Scientist: The target is hydrogenase maturation factor HypA: MHEWALAESVIKTAVEHAARGKLRSVSEVAVFLGELQSIDKEIFAFALAELVKSSFKGLSGCKFRLLAEPAAFKCKACSKEFTLKVLKKTEEEAENIHFIPEMAHTFLKCPRCKSPDFDITAGRGVSIKFIKGEA

The starting minibinder is: GLRFQIEIEFLYRGKPVRARVYRDENGIYIAYAEYKGSILLFELDLERLDVEEIRRQVIKILDEQQ

The predicted pose of the binder on its target:
Amino acid sequence: MHEWALAESVIKTAVEHAARGKLRSVSEVAVFLGELQSIDKEIFAFALAELVKSSFKGLSGCKFRLLAEPAAFKCKACSKEFTLKVLKKTEEEAENIHFIPEMAHTFLKCPRCKSPDFDITAGRGVSIKFIKGEA
Amino acid sequence: GLRFQIEIEFLYRGKPVRARVYRDENGIYIAYAEYKGSILLFELDLERLDVEEIRRQVIKILDEQQ
């Protein structure tokens, strides 16, 4: 459902940025898929290809590189910055349970002070990492 | 619109990189880095204009192209 809307948003943003940068051609668009974003990569990739083919032919031949954007957090209580890698290791040691990244954010605690109060500083949504082209 | 902030130039693997940095209406810094005839266009992760950090982020993205 949201994969097609997100794909169209990415393409429109890429076209807008290329125009602002006065690029004569776009050869590659690198897209960050947030680790916390619930998205089917294969559906998203298919949507990008179909939208270029049907509606955005100026990007014909452009390669889309889909990259994982790791989730990052900052504790509001002690300012400790942490990632899911740190939490996955801790959860496996304590509970011996296989950790699923998409669900981890529902019960995360700061690894230093155990506060449940934190900001998500990266790994949400879908964004453009870079656009590559020629002037 | 985009408001021009700074242009920096430095050598990367013996060849010039020219990076122009703009700020959009939301306060986001955007880099246009030209290297070997190609332009890389990306958002900078900056809280303030910092030349050394701009250079580090441009180098980081160029390294990923290799």

Colleague: All structures and binding effects here are computed, with nothing measured experimentally.

Scientist: Does Ser38Arg, in the binder's fourth strand, improve predicted binding, or is it a liability?

Colleague: It's a large predicted liability. Ser38 only grazes the target's Lys132 and Gly133, and arginine leaves no reliable pose. A long, positive side chain may sit poorly beside that lysine. The starting design remains the template, our best so far.

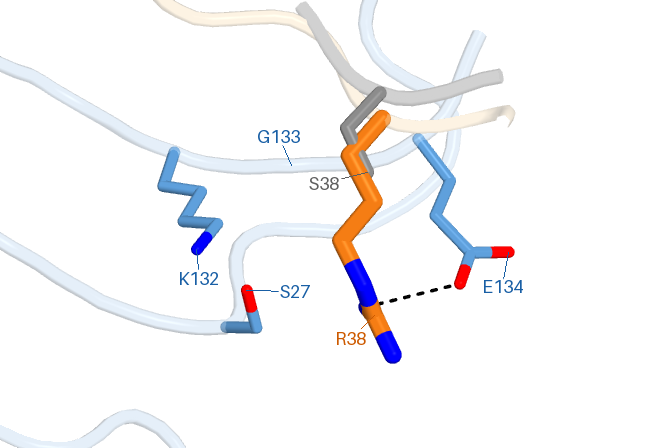
Ser38Arg near target Lys132 and Gly133, with the old side chain gray, the new one orange and target residues blue. Here and below, any dashes link polar atoms that lie close in one sampled model; some don't hold up in repeat predictions, and the text doesn't count them.

Scientist: If Leu40Glu and Gln65Pro were the only differences from the template, would predicted binding stay the same?

Colleague: No, it would fall sharply, with no dependable pose. Strand residue Leu40 rests against target Phe130 and Lys132, and helix residue Gln65 against Phe130. Charge could spoil the packing and proline the helix, but this candidate can't separate them.

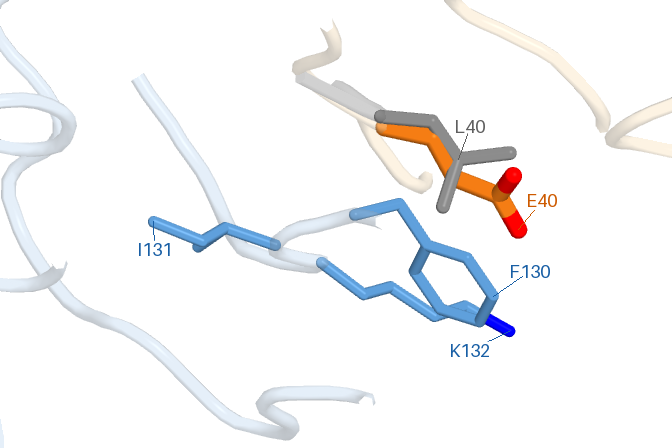
Leu40Glu beside target Phe130, Ile131 and Lys132.

Scientist: Say whether Leu40Arg with Phe42Val hurts or helps.

Colleague: The pair is predicted to hurt badly. Both original side chains lie against target Phe130, and the candidate finds no convincing placement. Adding charge while removing an aromatic ring probably strips that residue's hydrophobic cover.

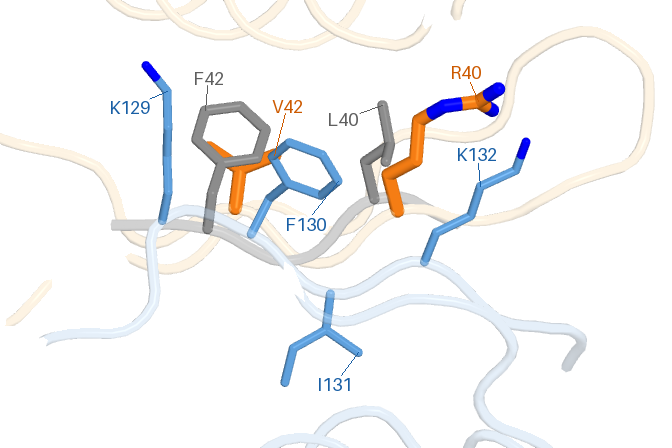
Leu40Arg and Phe42Val near target Lys129, Phe130 and Lys132.

Scientist: Is Ser38Thr an improvement or a liability?

Colleague: A predicted improvement. Where serine hardly reaches, threonine packs against target Lys132. Its extra methyl may meet the lysine's hydrocarbon stem, and its branched shape suits a strand. This candidate becomes the template.

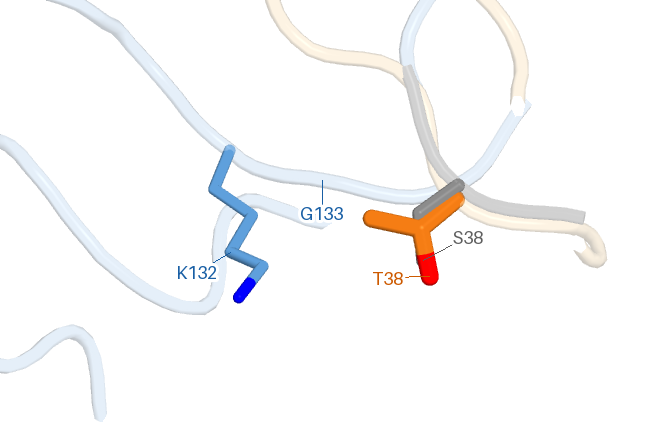
Ser38Thr beside target Lys132 and Gly133.

Scientist: With Gln65Trp as the only change, would binding hold steady?

Colleague: No, it's expected to drop steeply. In this template, Gln65 touches target Phe130 and hydrogen-bonds to Lys132. Tryptophan can't accept that bond, which may be part of why no trustworthy pose emerges.

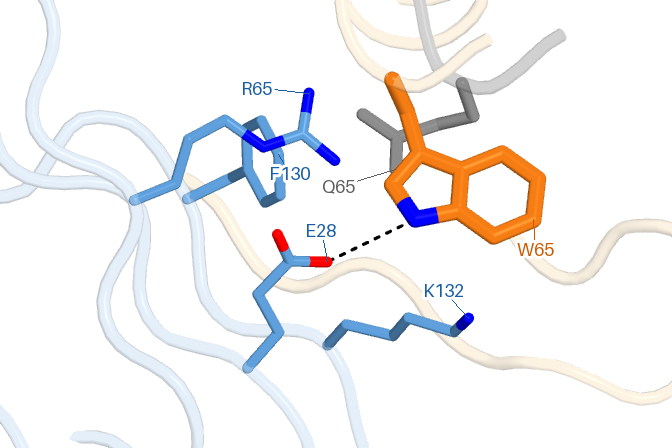
Gln65Trp near target Glu28, Phe130 and Lys132.

Scientist: Does Leu41Asp hurt or help?

Colleague: It hurts greatly in the prediction, leaving the pose uncertain. Leu41 packs against target His17 while its backbone hydrogen-bonds to Ile131, pairing the binder's strand with the target's. Aspartate is short, charged and poor at forming strands, so it may undermine both roles.

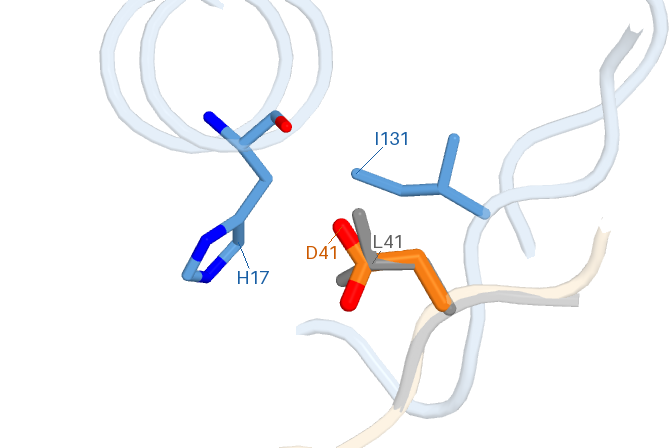
Leu41Asp laid onto the earlier design's pose, with target His17 and Ile131.

Scientist: Do Ile30Phe and Ile39Val together improve binding, or are they a liability?

Colleague: They improve predicted binding. In the third strand, Ile30 only brushes target His17, whereas phenylalanine packs against it. Val39 gives up contact with target Ala135 but keeps Leu23 and the backbone bond to Gly133. The new ring contact is a plausible cause, though neither mutation is isolated. Both enter the template.

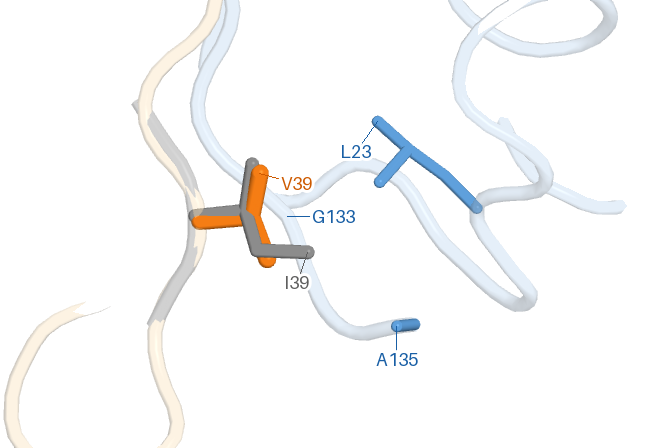
Ile39Val beside target Leu23, Gly133 and Ala135.

Scientist: If only Glu52Ala were changed, would binding remain the same?

Colleague: Yes, about the same by prediction. Neither glutamate nor alanine at this helix position makes lasting contact with the target. The template keeps Glu52.

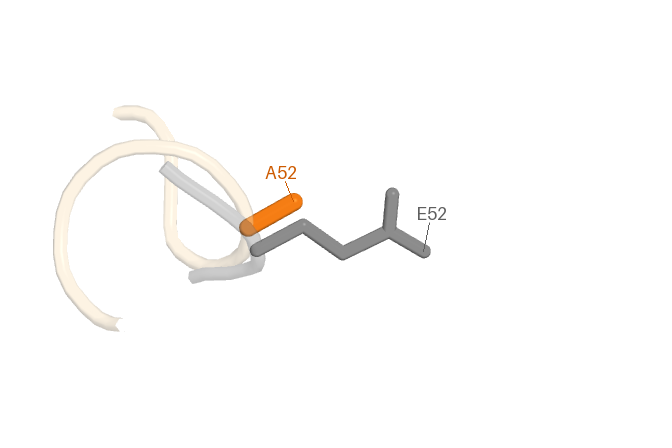
Glu52Ala, with no target residue close enough to draw.

Scientist: Tell me whether Leu40Tyr hurts or helps.

Colleague: It's predicted to hurt. Tyrosine keeps leucine's contact with target Lys132 but loses Phe130, and the binder's Leu41 stops packing against Ile131. The binder's Gln65 picks up Phe130, apparently without compensating. The larger ring may fit this space less well.

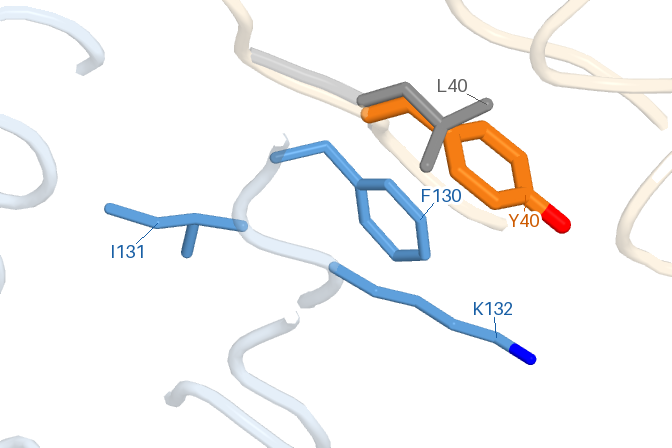
Leu40Tyr beside target Phe130, Ile131 and Lys132.

Scientist: Is Leu40Ala a gain or a liability?

Colleague: A severe liability, as modelled. Alanine loses target Phe130 and only skims Ile131 and Lys132. The binder's helix makes new contacts, including Ile61 with target Lys129, but its Gln65 loses the bond to Lys132. A methyl group seems too small to fill leucine's place.

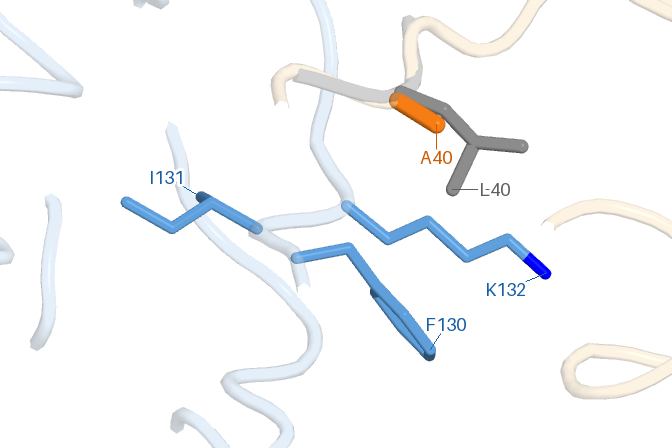
Leu40Ala next to target Phe130, Ile131 and Lys132.

Scientist: Would Phe42Arg alone leave binding unchanged?

Colleague: No, predicted binding would fall a long way, with no credible pose. Phe42 packs against target Phe130. Arginine replaces that aromatic partner with a positive charge near target Lys129, and either feature could be costly.

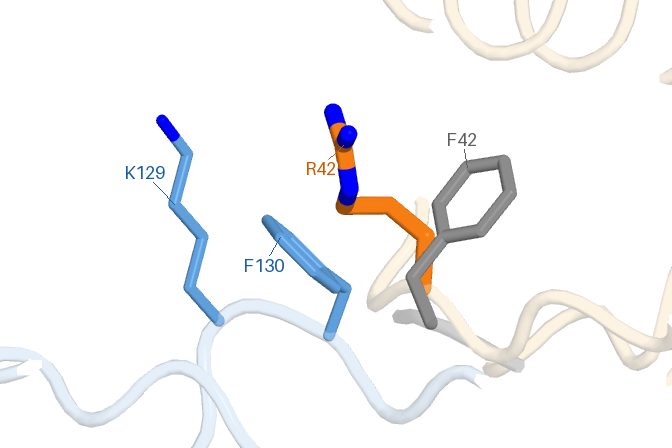
Phe42Arg near target Lys129 and Phe130.

Scientist: Does Leu40Glu by itself hurt or help?

Colleague: It's expected to hurt badly, and no pose is reliable. So glutamate is damaging even without the earlier proline. Although target Lys132 offers an opposite charge, this position seems to need a hydrophobic side chain against Phe130.

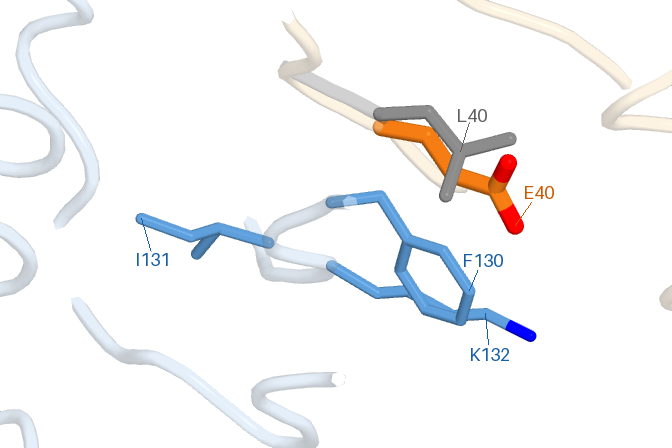
Leu40Glu with target Phe130, Ile131 and Lys132.

Scientist: Does Gln65Ile improve binding or count against it?

Colleague: It counts against predicted binding. Isoleucine packs against target Phe130 but gives up glutamine's packing and hydrogen bond with Lys132. The polar link appears more valuable here than extra hydrophobic contact.

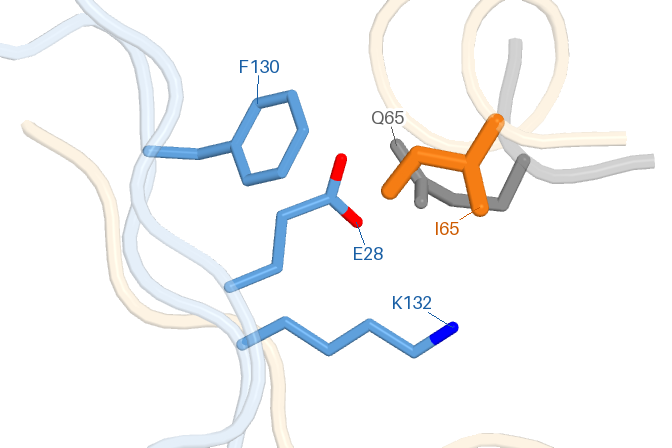
Gln65Ile near target Glu28, Phe130 and Lys132.

Scientist: If Leu41Ile were the sole difference, would binding stay level?

Colleague: No, it's predicted to increase. Isoleucine retains target His17 and the backbone bond to Ile131, though it no longer packs against Ile131. The binder's Tyr22 also gains contact with target Arg20. Those shifts don't clearly explain the gain, but isoleucine's preference for strands may help. This is the new template.

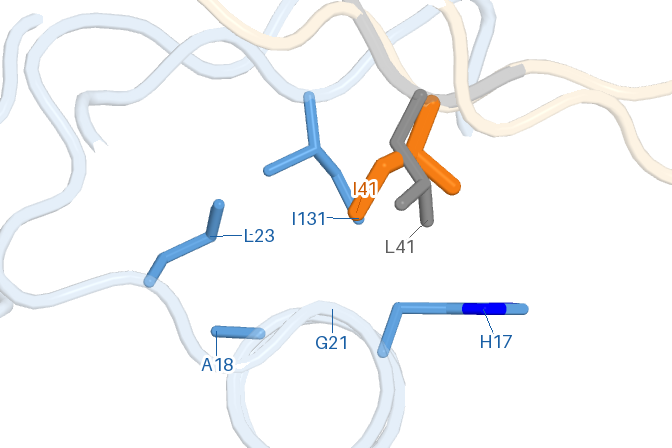
Leu41Ile among target His17, Ala18, Leu23 and Ile131.

Scientist: Say whether Ile41Gln hurts or helps.

Colleague: It hurts, by prediction. Glutamine keeps the strand pairing, packs against target Ile131 and hydrogen-bonds to His17. However, the binder's Tyr32 trades its own His17 bond for one to that residue's backbone, and both Tyr22 and Tyr32 lose target Arg20. The new polar contact may come at its neighbors' expense.

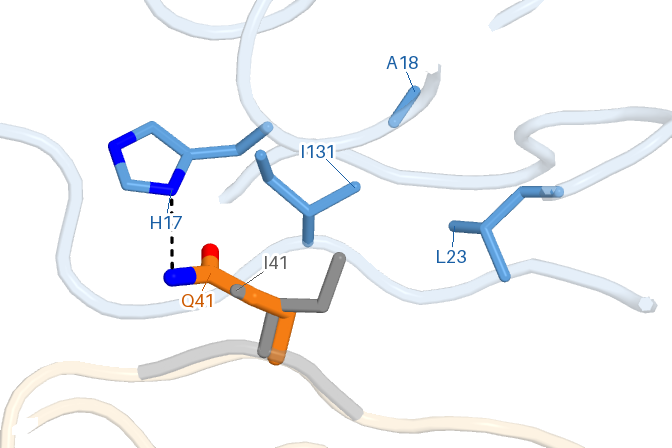
Ile41Gln among target His17, Ala18, Leu23 and Ile131.

Scientist: Are Tyr32Trp and Gly37Tyr an improvement or a liability?

Colleague: A predicted liability. In the third strand, tryptophan keeps target Arg20 and Gly21 but loses tyrosine's packing and hydrogen bond with His17. Loop residue 37 only grazes the target either way, and the binder's Tyr22 loses Arg20. The His17 loss may matter, but the blame can't be divided.

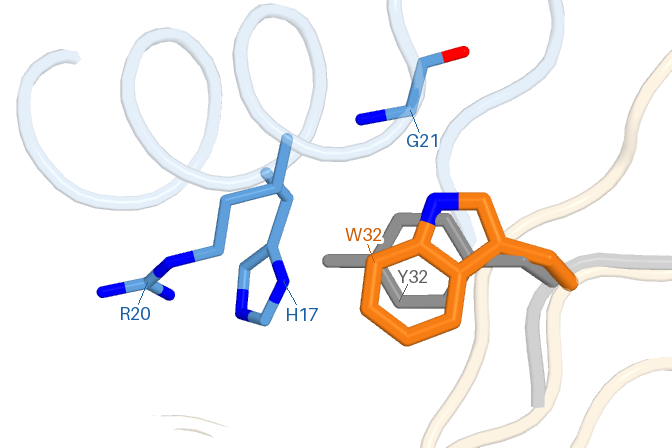
Tyr32Trp beside target His17, Arg20 and Gly21.

Scientist: Would Gln65Trp on the current template leave binding the same?

Colleague: No, computed binding would decrease. This time tryptophan settles against target Lys132, but glutamine's hydrogen bond is gone and the binder's Leu40 loses Phe130. The bulky ring may disturb the packing nearby.

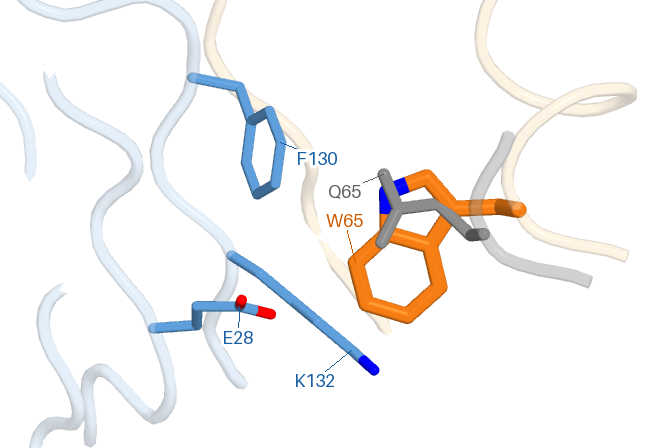
Gln65Trp with target Glu28, Phe130 and Lys132.

Scientist: Does Thr38Asn with Ile41Phe hurt or help?

Colleague: The pair is predicted to hurt greatly. Asparagine still touches target Lys132 but loses threonine's hydrogen bond to Glu134. Phe41 keeps the strand pairing and packs against target His17 and Ile131, yet the binder's Phe30 loses His17, Tyr32 loses its bond there, and Tyr22 loses Arg20. Crowding around His17 is plausible, though neither mutation is tested alone.

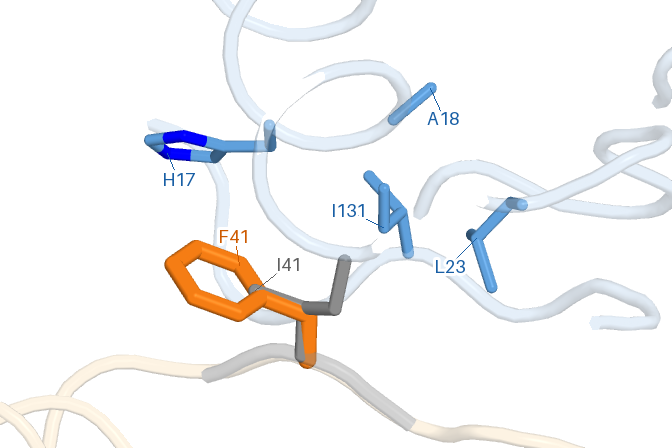
Ile41Phe among target His17, Ala18, Leu23 and Ile131.

Scientist: Which design is best overall?

Colleague: The template carrying Ile30Phe, Ser38Thr, Ile39Val and Leu41Ile. It's predicted to bind far better than the start, with a confidently modelled interface.

Its sequence is: GLRFQIEIEFLYRGKPVRARVYRDENGIYFAYAEYKGTVLIFELDLERLDVEEIRRQVIKILDEQQ

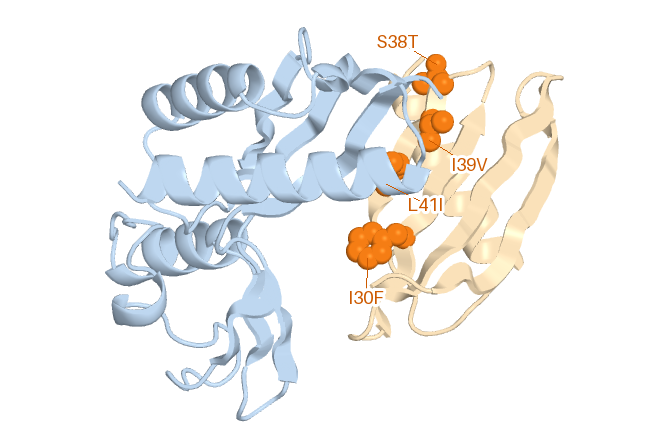
The final complex, with the target pale blue, the binder pale orange and side chains that differ from the start as orange spheres.

Scientist: What does this target want from a binder?

Colleague: The predictions favor a strand paired with the target's, through backbone bonds from binder positions 39 and 41 to Gly133 and Ile131. Compact, branched side chains suit it: Thr38 against target Lys132 and Glu134, Val39 against Leu23, and hydrophobic Ile41 against His17.

They also favor hydrophobic cover for target Phe130, supplied by the binder's Leu40, Phe42 and Ile61, with leucine the best fit tried at 40. On the target's helix, the binder's aromatic Phe30 and Tyr32 meet His17, with tyrosine adding a hydrogen bond, while Leu2, Tyr22 and Tyr32 meet Arg20. From the binder's helix, Glu64 forms a salt bridge with target Lys129, and Gln65 hydrogen-bonds to Lys132.

The predictions argue against arginine at binder positions 38 and 42, charge at 40 or 41, a much smaller or larger side chain at 40, glutamine at 41, and trading polar Gln65 for hydrophobic bulk.